Student: The target is an SsgA family sporulation and cell division regulator from Streptomyces: MTVHVETVLNVPLDDGRLMPTRMGIAAELTPTPGLVVFPKLIDLFDYDDTIWHVTHVATGRMLPIDFPTDAHASAYAAAVGDLADWTSPTPTIDVPALIARADVHDGTVHQRVLDALTRKEN

The starting design is a 64-residue minibinder: MKFYEVEKSFKDGEYTKRIDVFKKKEDGSVELLGYAEIIYPVSLEKEGEKILAKLIKKAEKFIR

Predicted complex (target, then binder):
């Protein structure tokens, strides 16, 4: 089952000003209310369906983890349902637990998050 | 079959431009694949038309 999640892309004008563009993206519902799955958006109407993301509907922000299929991403979304109230626009998230569960679902955590966690440990 | 539609309107000194991209499935149903919408004041008309042209080009590439 699919729904549309709206996000905003700031498109640069020739003079450097940004024009906000509202984009609706077809997304798959997951077993966790508030989390949906859709393929990676590269540019306006340009999707890479070899990479799938879990997105928090209330904020339009994706979790920084790449999954190979919608099924993997959806299973991860189900698995992290207890880590936060994902229907809230301001969830309190156990980030280390969120990241730790990605590997079991073949998720690849974005390097900037791994680097941040390593810096914090040091 | 994929296709797109453009909707244009003007109200209270602002333009609204919207493009929807659809897929007509083999069972006859129509699926909305995605949309993009910009809203801008008349003072940015030239800039807004440039963005709309980009959206149309991207939509045309997407459905081919």
């Amino acid at each position: 089952m699919t729904v549309h999640v709206e996000t905003v892309l700031n498109v640069p004008l020739d003079d450097g000003r940004l024009m906000p563009t509202r984009m609706g993206i077809a997304a798959e519902l997951t077993p966790t209310p508030g989390l949906v799955v859709f393929p990676k958006l590269i540019d306006l109407f340009d999707y890479d369906d070899t990479i799938w993301h879990v997105t928090h509907v209330a904020t339009g922000r994706m979790l920084p983890i790449d999954f190979p299929t919608d099924a993997h991403a959806s299973a991860y979304a189900a698995a992290v349902g207890d880590l936060a109230d994902w229907t809230s626009p301001t969830p309190t998230i156990d980030v280390p637990a969120l990241i730790a569960r990605a590997d079991v679902h073949d998720g690849t955590v974005h390097q900037r998050v791994l680097d941040a966690l390593t810096r914090k440990e040091n | 079959m994929k296709f797109y539609e453009v909707e244009k309107s003007f109200k209270d000194g602002e333009y609204t431009k919207r493009i929807d991209v659809f897929k007509k499935k083999e069972d006859g149903s129509v699926e909305l694949l995605g949309y993009a919408e910009i809203i801008y004041p008349v003072s940015l008309e030239k800039e807004g038309e440039k963005i709309l042209a980009k959206l149309i080009k991207k939509a045309e590439k997407f459905i081919r």

Where do they meet?

Tutor: The binder's third strand pairs with the target's backbone at Arg22 and Gly24. Its helix lies across target Val11, Leu13 and Met19 and reaches a loop carrying Leu44 and Phe45. Every structure and effect here comes from prediction, with no binding measured.

Student: Each round mutates the parent, the best binder so far. First is K50Q, in the helix, where Lys50 forms a salt bridge with target Asp14. What happens?

Tutor: It ranks higher and becomes the parent. Gln50 rests against target Leu13 and Asp14 and hydrogen-bonds to the Asp14 backbone. Binder Lys54 picks up the salt bridge, so the charge pairing is probably preserved while a backbone bond is added.

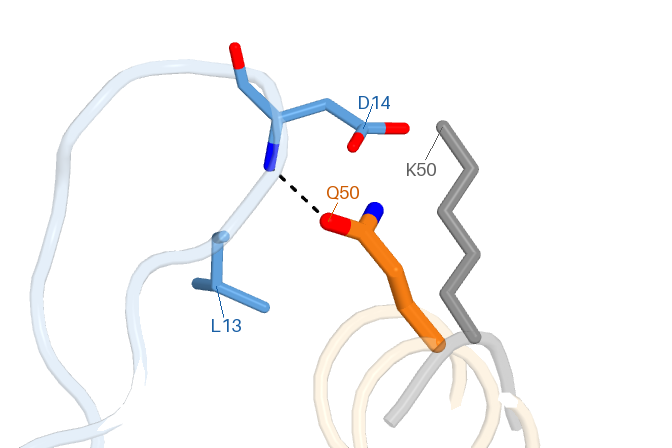
K50Q beside target Leu13 and Asp14, with the old side chain gray, the new one orange and target residues blue. These views use one predicted model apiece and draw its polar contacts as dashes; the text counts only contacts that most of the models share.

Student: What about A36R? Ala36, in the third strand, sits against target Phe45.

Tutor: Predicted affinity falls, so the parent stays. Arg36 contacts target Met23 and Leu44 instead. A long, charged side chain probably fits poorly in these hydrophobic surroundings.

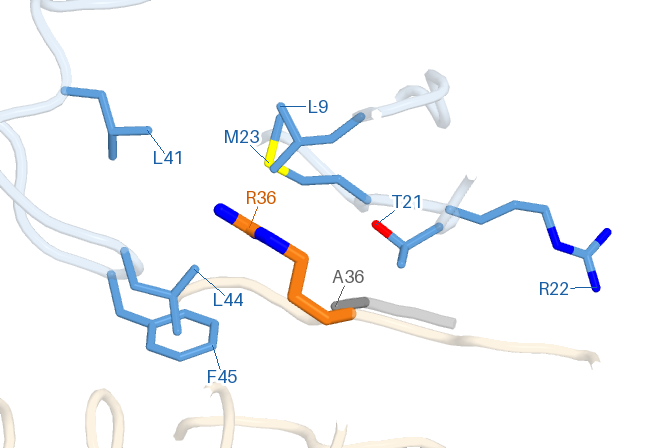
A36R among target Met23, Leu44 and Phe45.

Student: And F62A, near the helix's end? Phe62 touches target Phe45 and Tyr47.

Tutor: The ranking holds about level, and the mutation is not kept. Ala62 reaches only Phe45, while binder Leu33 gains a backbone bond to target Ala26. Such gains may offset the missing ring.

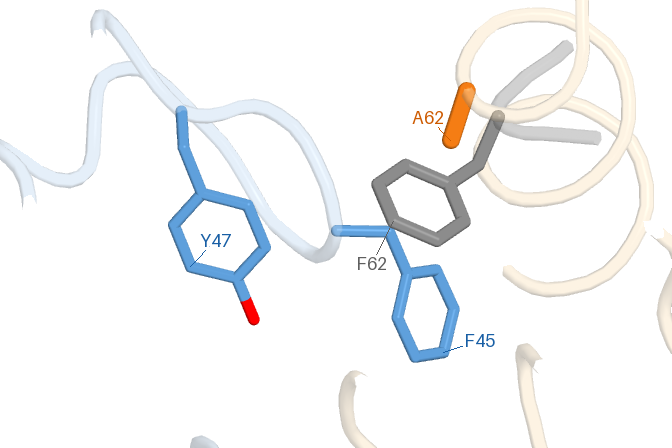
F62A with target Phe45 and Tyr47.

Student: E47D shortens a helix residue that touches target Leu13 and Arg17 and forms a salt bridge with the latter. Does length matter?

Tutor: Predicted affinity hardly moves, and Glu47 stays. Aspartate retains the salt bridge and the Leu13 contact, suggesting that either acid serves.

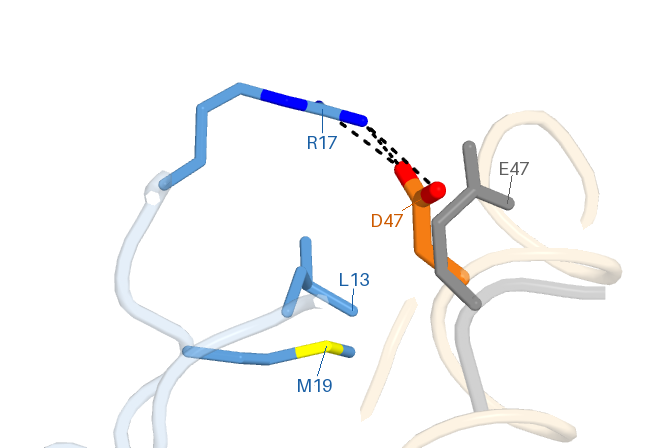
E47D near target Leu13 and Arg17.

Student: Next is G34E, in the third strand. Gly34 only grazes target His4, Gly24 and Phe45.

Tutor: This ranks higher and is carried forward. Glu34 lies against target Phe45 and Tyr47 and hydrogen-bonds to Tyr47, while binder Ile19 also meets Phe45. Some contacts disappear, including binder Lys54's salt bridge, but filling the space with a hydrogen-bond acceptor apparently outweighs them.

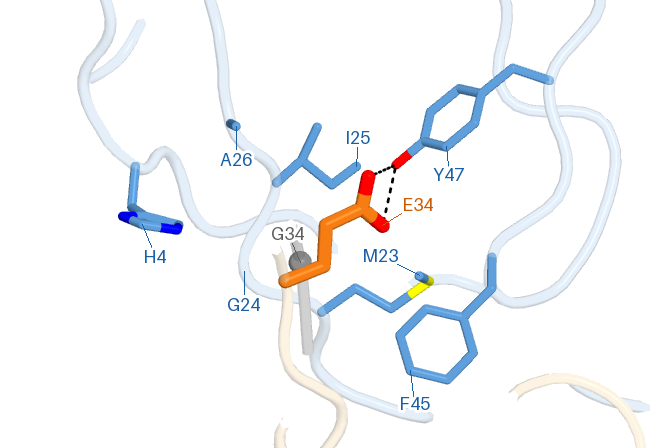
G34E with target His4, Gly24, Phe45 and Tyr47.

Student: How does F62A fare on this parent, where Phe62 touches only target Phe45?

Tutor: Now predicted affinity rises, and Ala62 joins the parent, although it scarcely reaches Phe45. With Glu34 engaging target Tyr47, the ring may be redundant or crowding. The same mutation can fare differently once another position changes.

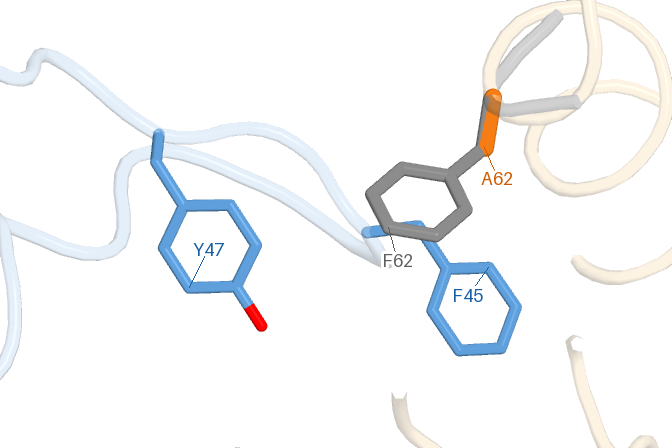
F62A in the Glu34 background, beside target Phe45 and Tyr47.

Student: What of Y35H? Tyr35, in the third strand, touches and hydrogen-bonds to target Glu6, and pairs with Gly24 through its backbone.

Tutor: It ranks far lower and is dropped. His35 keeps those hydrogen bonds but no longer packs against Glu6, and binder Leu33 loses its bond to target His4. Tyrosine's larger ring may seat this end of the strand, though the contacts hardly explain so large a fall.

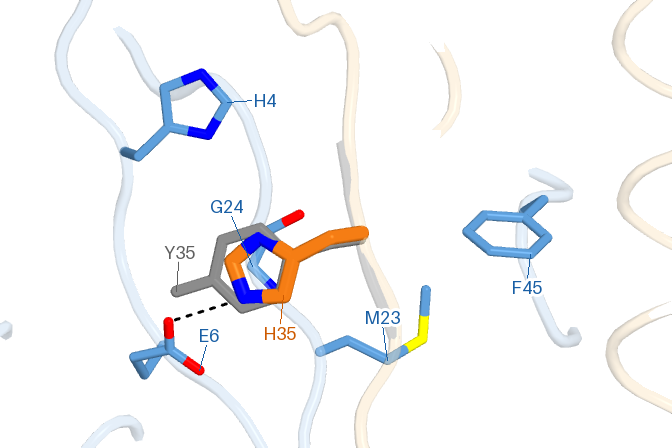
Y35H with target His4, Glu6 and Gly24.

Student: Further along the strand, Ile38 leans on target Thr21. What does I38M do?

Tutor: Predicted affinity falls, so Ile38 remains. Methionine still touches Thr21, but binder Gln50 loses its hold on target Leu13 and Asp14. Replacing a branched, strand-favoring residue may shift how the helix sits.

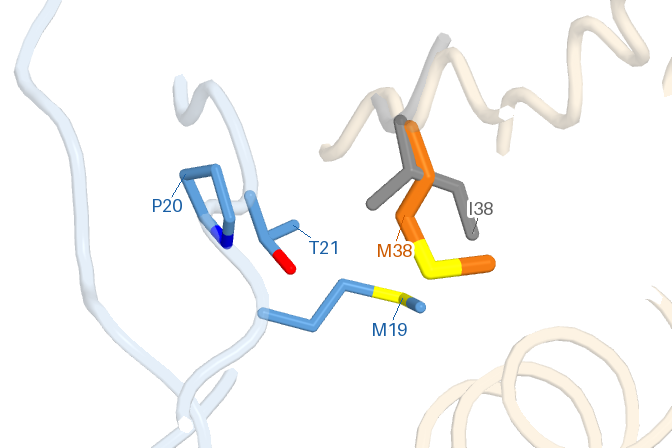
I38M near target Met19, Pro20 and Thr21.

Student: And I39R next door, where Ile39 has no lasting contact with the target?

Tutor: The rank is essentially unchanged, and so is the parent. Arg39 finds no stable partner either, which probably explains the indifference.

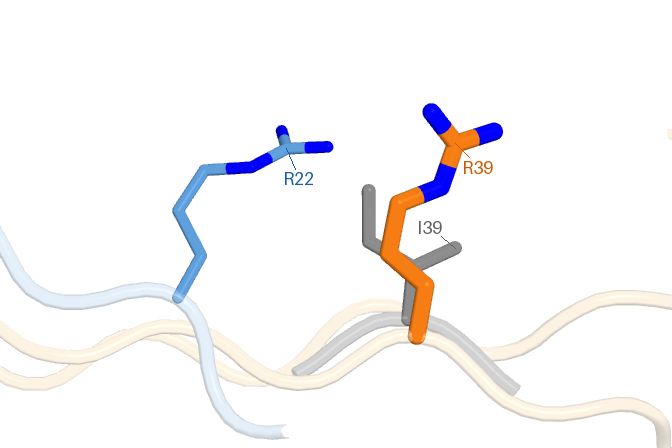
I39R with target Arg22.

Student: A36R comes up again on the current parent, with Ala36 still against target Phe45.

Tutor: Once more it ranks lower and is set aside. Arg36 touches target Met23 and Phe45 and hydrogen-bonds to the Leu44 backbone, but binder Ile19 loses Phe45. Both attempts suggest that arginine is too bulky or polar here.

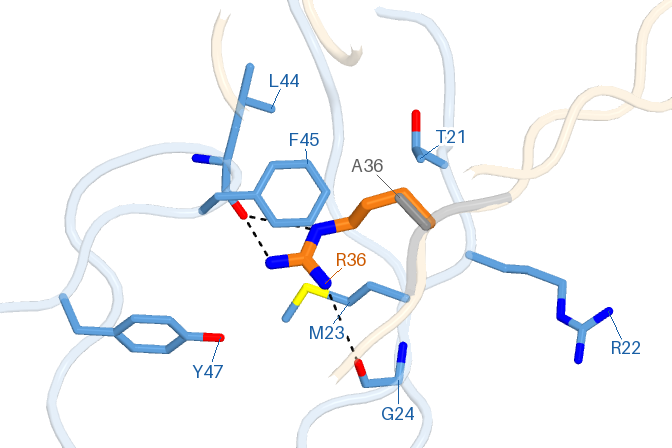
A36R in the Glu34 and Ala62 background, near target Met23, Leu44 and Phe45.

Student: E34Q removes the charge from Glu34, which contacts target Phe45 and hydrogen-bonds to Tyr47. What follows?

Tutor: A fall in predicted affinity, so glutamate stays. Gln34 touches target Ile25 and Phe45 and bonds to the Phe45 backbone, leaving Tyr47. The carboxylate seems the better partner for a tyrosine hydroxyl.

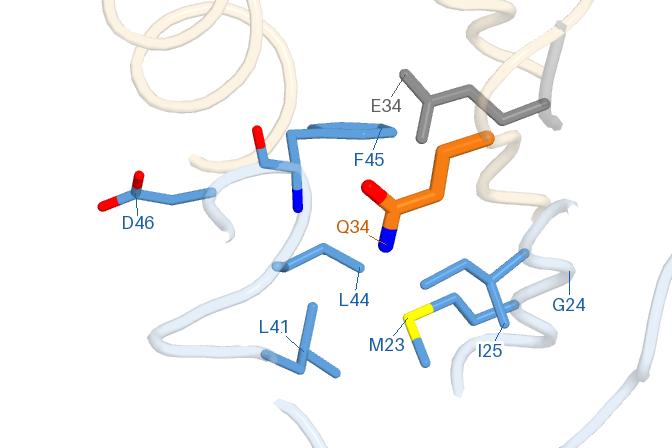
E34Q with target Ile25 and Phe45.

Student: How about Q50M? Gln50 touches target Leu13 and Asp14 and bonds to the Asp14 backbone.

Tutor: The mutant ranks lower and is discarded. Met50 touches only Asp14, and binder Lys54 loses its bond to the backbone of target Pro12. Glutamine's amide likely supplies a backbone bond that neither lysine nor methionine makes here.

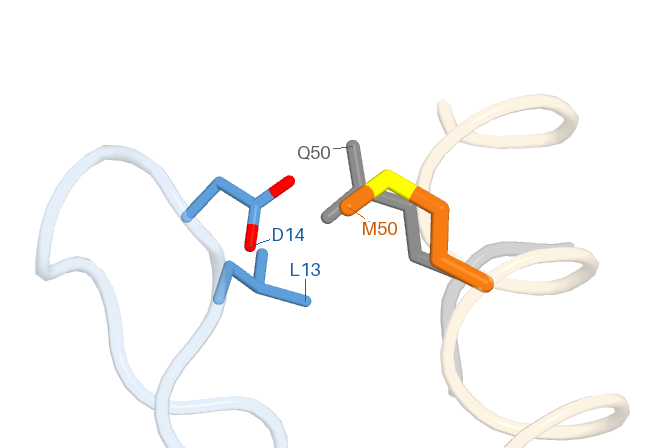
Q50M beside target Leu13 and Asp14.

Student: E34I puts a hydrophobic residue where Glu34 meets target Phe45 and Tyr47. How does that compare?

Tutor: Predicted affinity falls, and Glu34 is retained. Ile34 nestles against target Met23, Ile25 and Phe45 but misses Tyr47. As with glutamine, binder Leu33 trades its bond to target His4 for one to Ala26. Extra hydrophobic contact apparently cannot replace glutamate's arrangement.

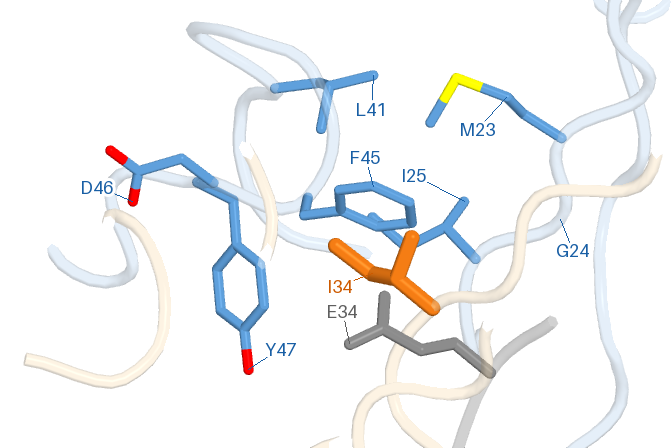
E34I among target Met23, Ile25, Phe45 and Tyr47.

Student: In the second strand, Val21 rests on target Phe45. What does V21I bring?

Tutor: A higher rank, making this the new parent. Ile21 has the same partner, so the contacts give no clear reason. Its extra carbon may fit the ring more snugly while keeping the branching that suits a strand.

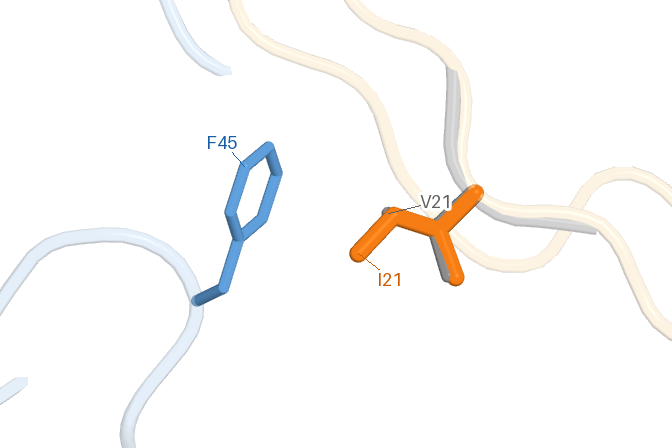
V21I beside target Phe45.

Student: What about I38M now, when Ile38 just brushes target Pro20 and Thr21?

Tutor: It again ranks lower and is left out. Met38 settles against Thr21, but binder Gln50 loses its bond to the target's Asp14 backbone, as before. The repetition suggests an indirect cost.

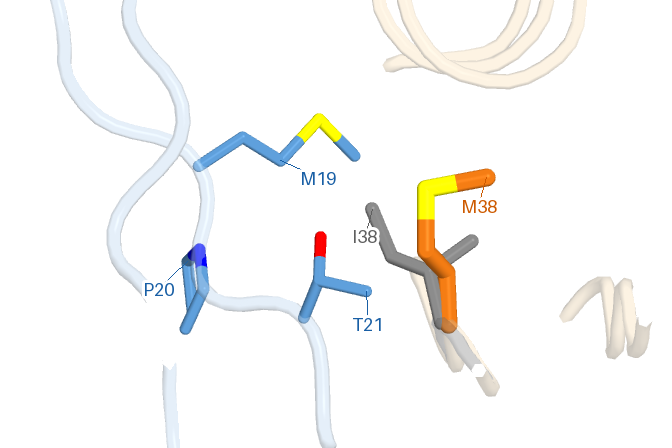
I38M in the Ile21 background, with target Met19, Pro20 and Thr21.

Student: I51V trims a helix residue that contacts target Val11, Leu13 and Met19. What is the effect?

Tutor: Predicted affinity stays about the same, and the parent keeps Ile51. Valine gives up Leu13 but holds Val11 and Met19, which seems to be enough.

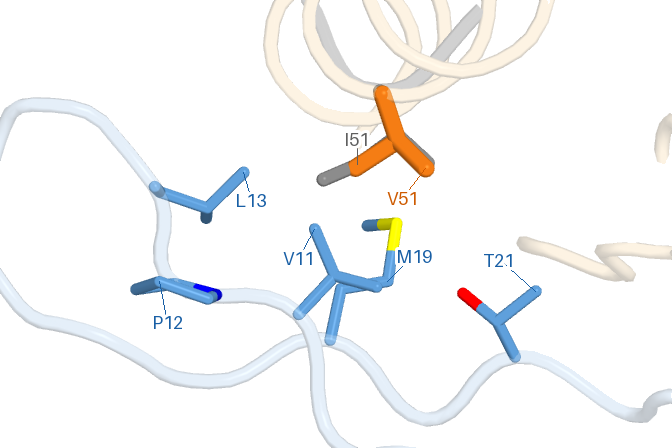
I51V facing target Val11, Leu13 and Met19.

Student: And I51A, cutting Ile51 further back from that same patch?

Tutor: That ranks lower and is not adopted. Ala51 reaches only target Met19. Set beside valine, this suggests that the patch tolerates a little trimming but needs more than a methyl group.

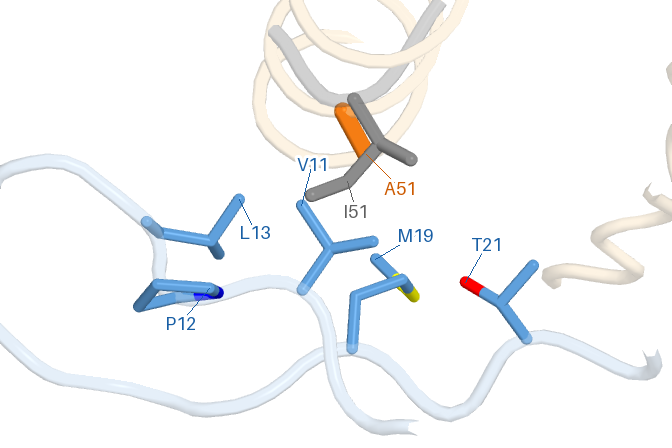
I51A facing target Val11, Leu13 and Met19.

Student: Which design is best overall?

Tutor: The one carrying V21I+G34E+K50Q+F62A, which ranks far higher than the start and has a confidently predicted interface: MKFYEVEKSFKDGEYTKRIDIFKKKEDGSVELLEYAEIIYPVSLEKEGEQILAKLIKKAEKAIR

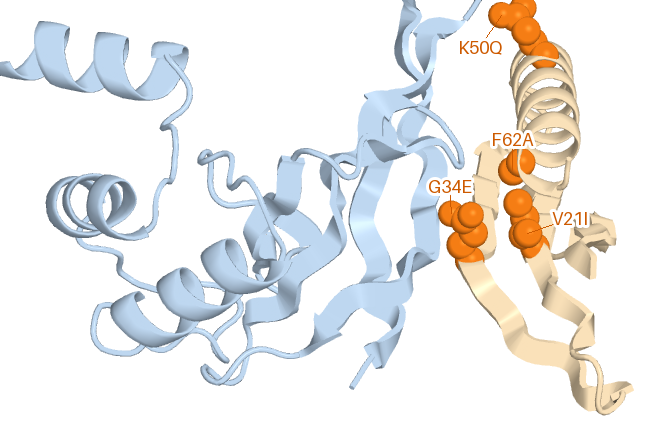
The final complex, with the target pale blue, the binder pale orange and the changed side chains as orange spheres.

Student: So what does this target want from a binder?

Tutor: The predictions favor a strand paired with target Arg22 and Gly24, with binder Tyr35 against target Glu6 and binder Glu37 forming a salt bridge to Arg22. Around target Phe45 they favor compact hydrophobic side chains: binder Ile19, Ile21, Ala36 and Ala59. Binder position 34 does best as glutamate, bonding to target Tyr47, and with that in place alanine outranks phenylalanine at 62.

On the helix, they favor glutamine at 50 for the target's Asp14 backbone and isoleucine or valine at 51 for its hydrophobic patch. Either acid works at 47, opposite target Arg17. They disfavor histidine at 35 most strongly, along with glutamine or isoleucine at 34, arginine at 36, methionine at 38 or 50, and alanine at 51.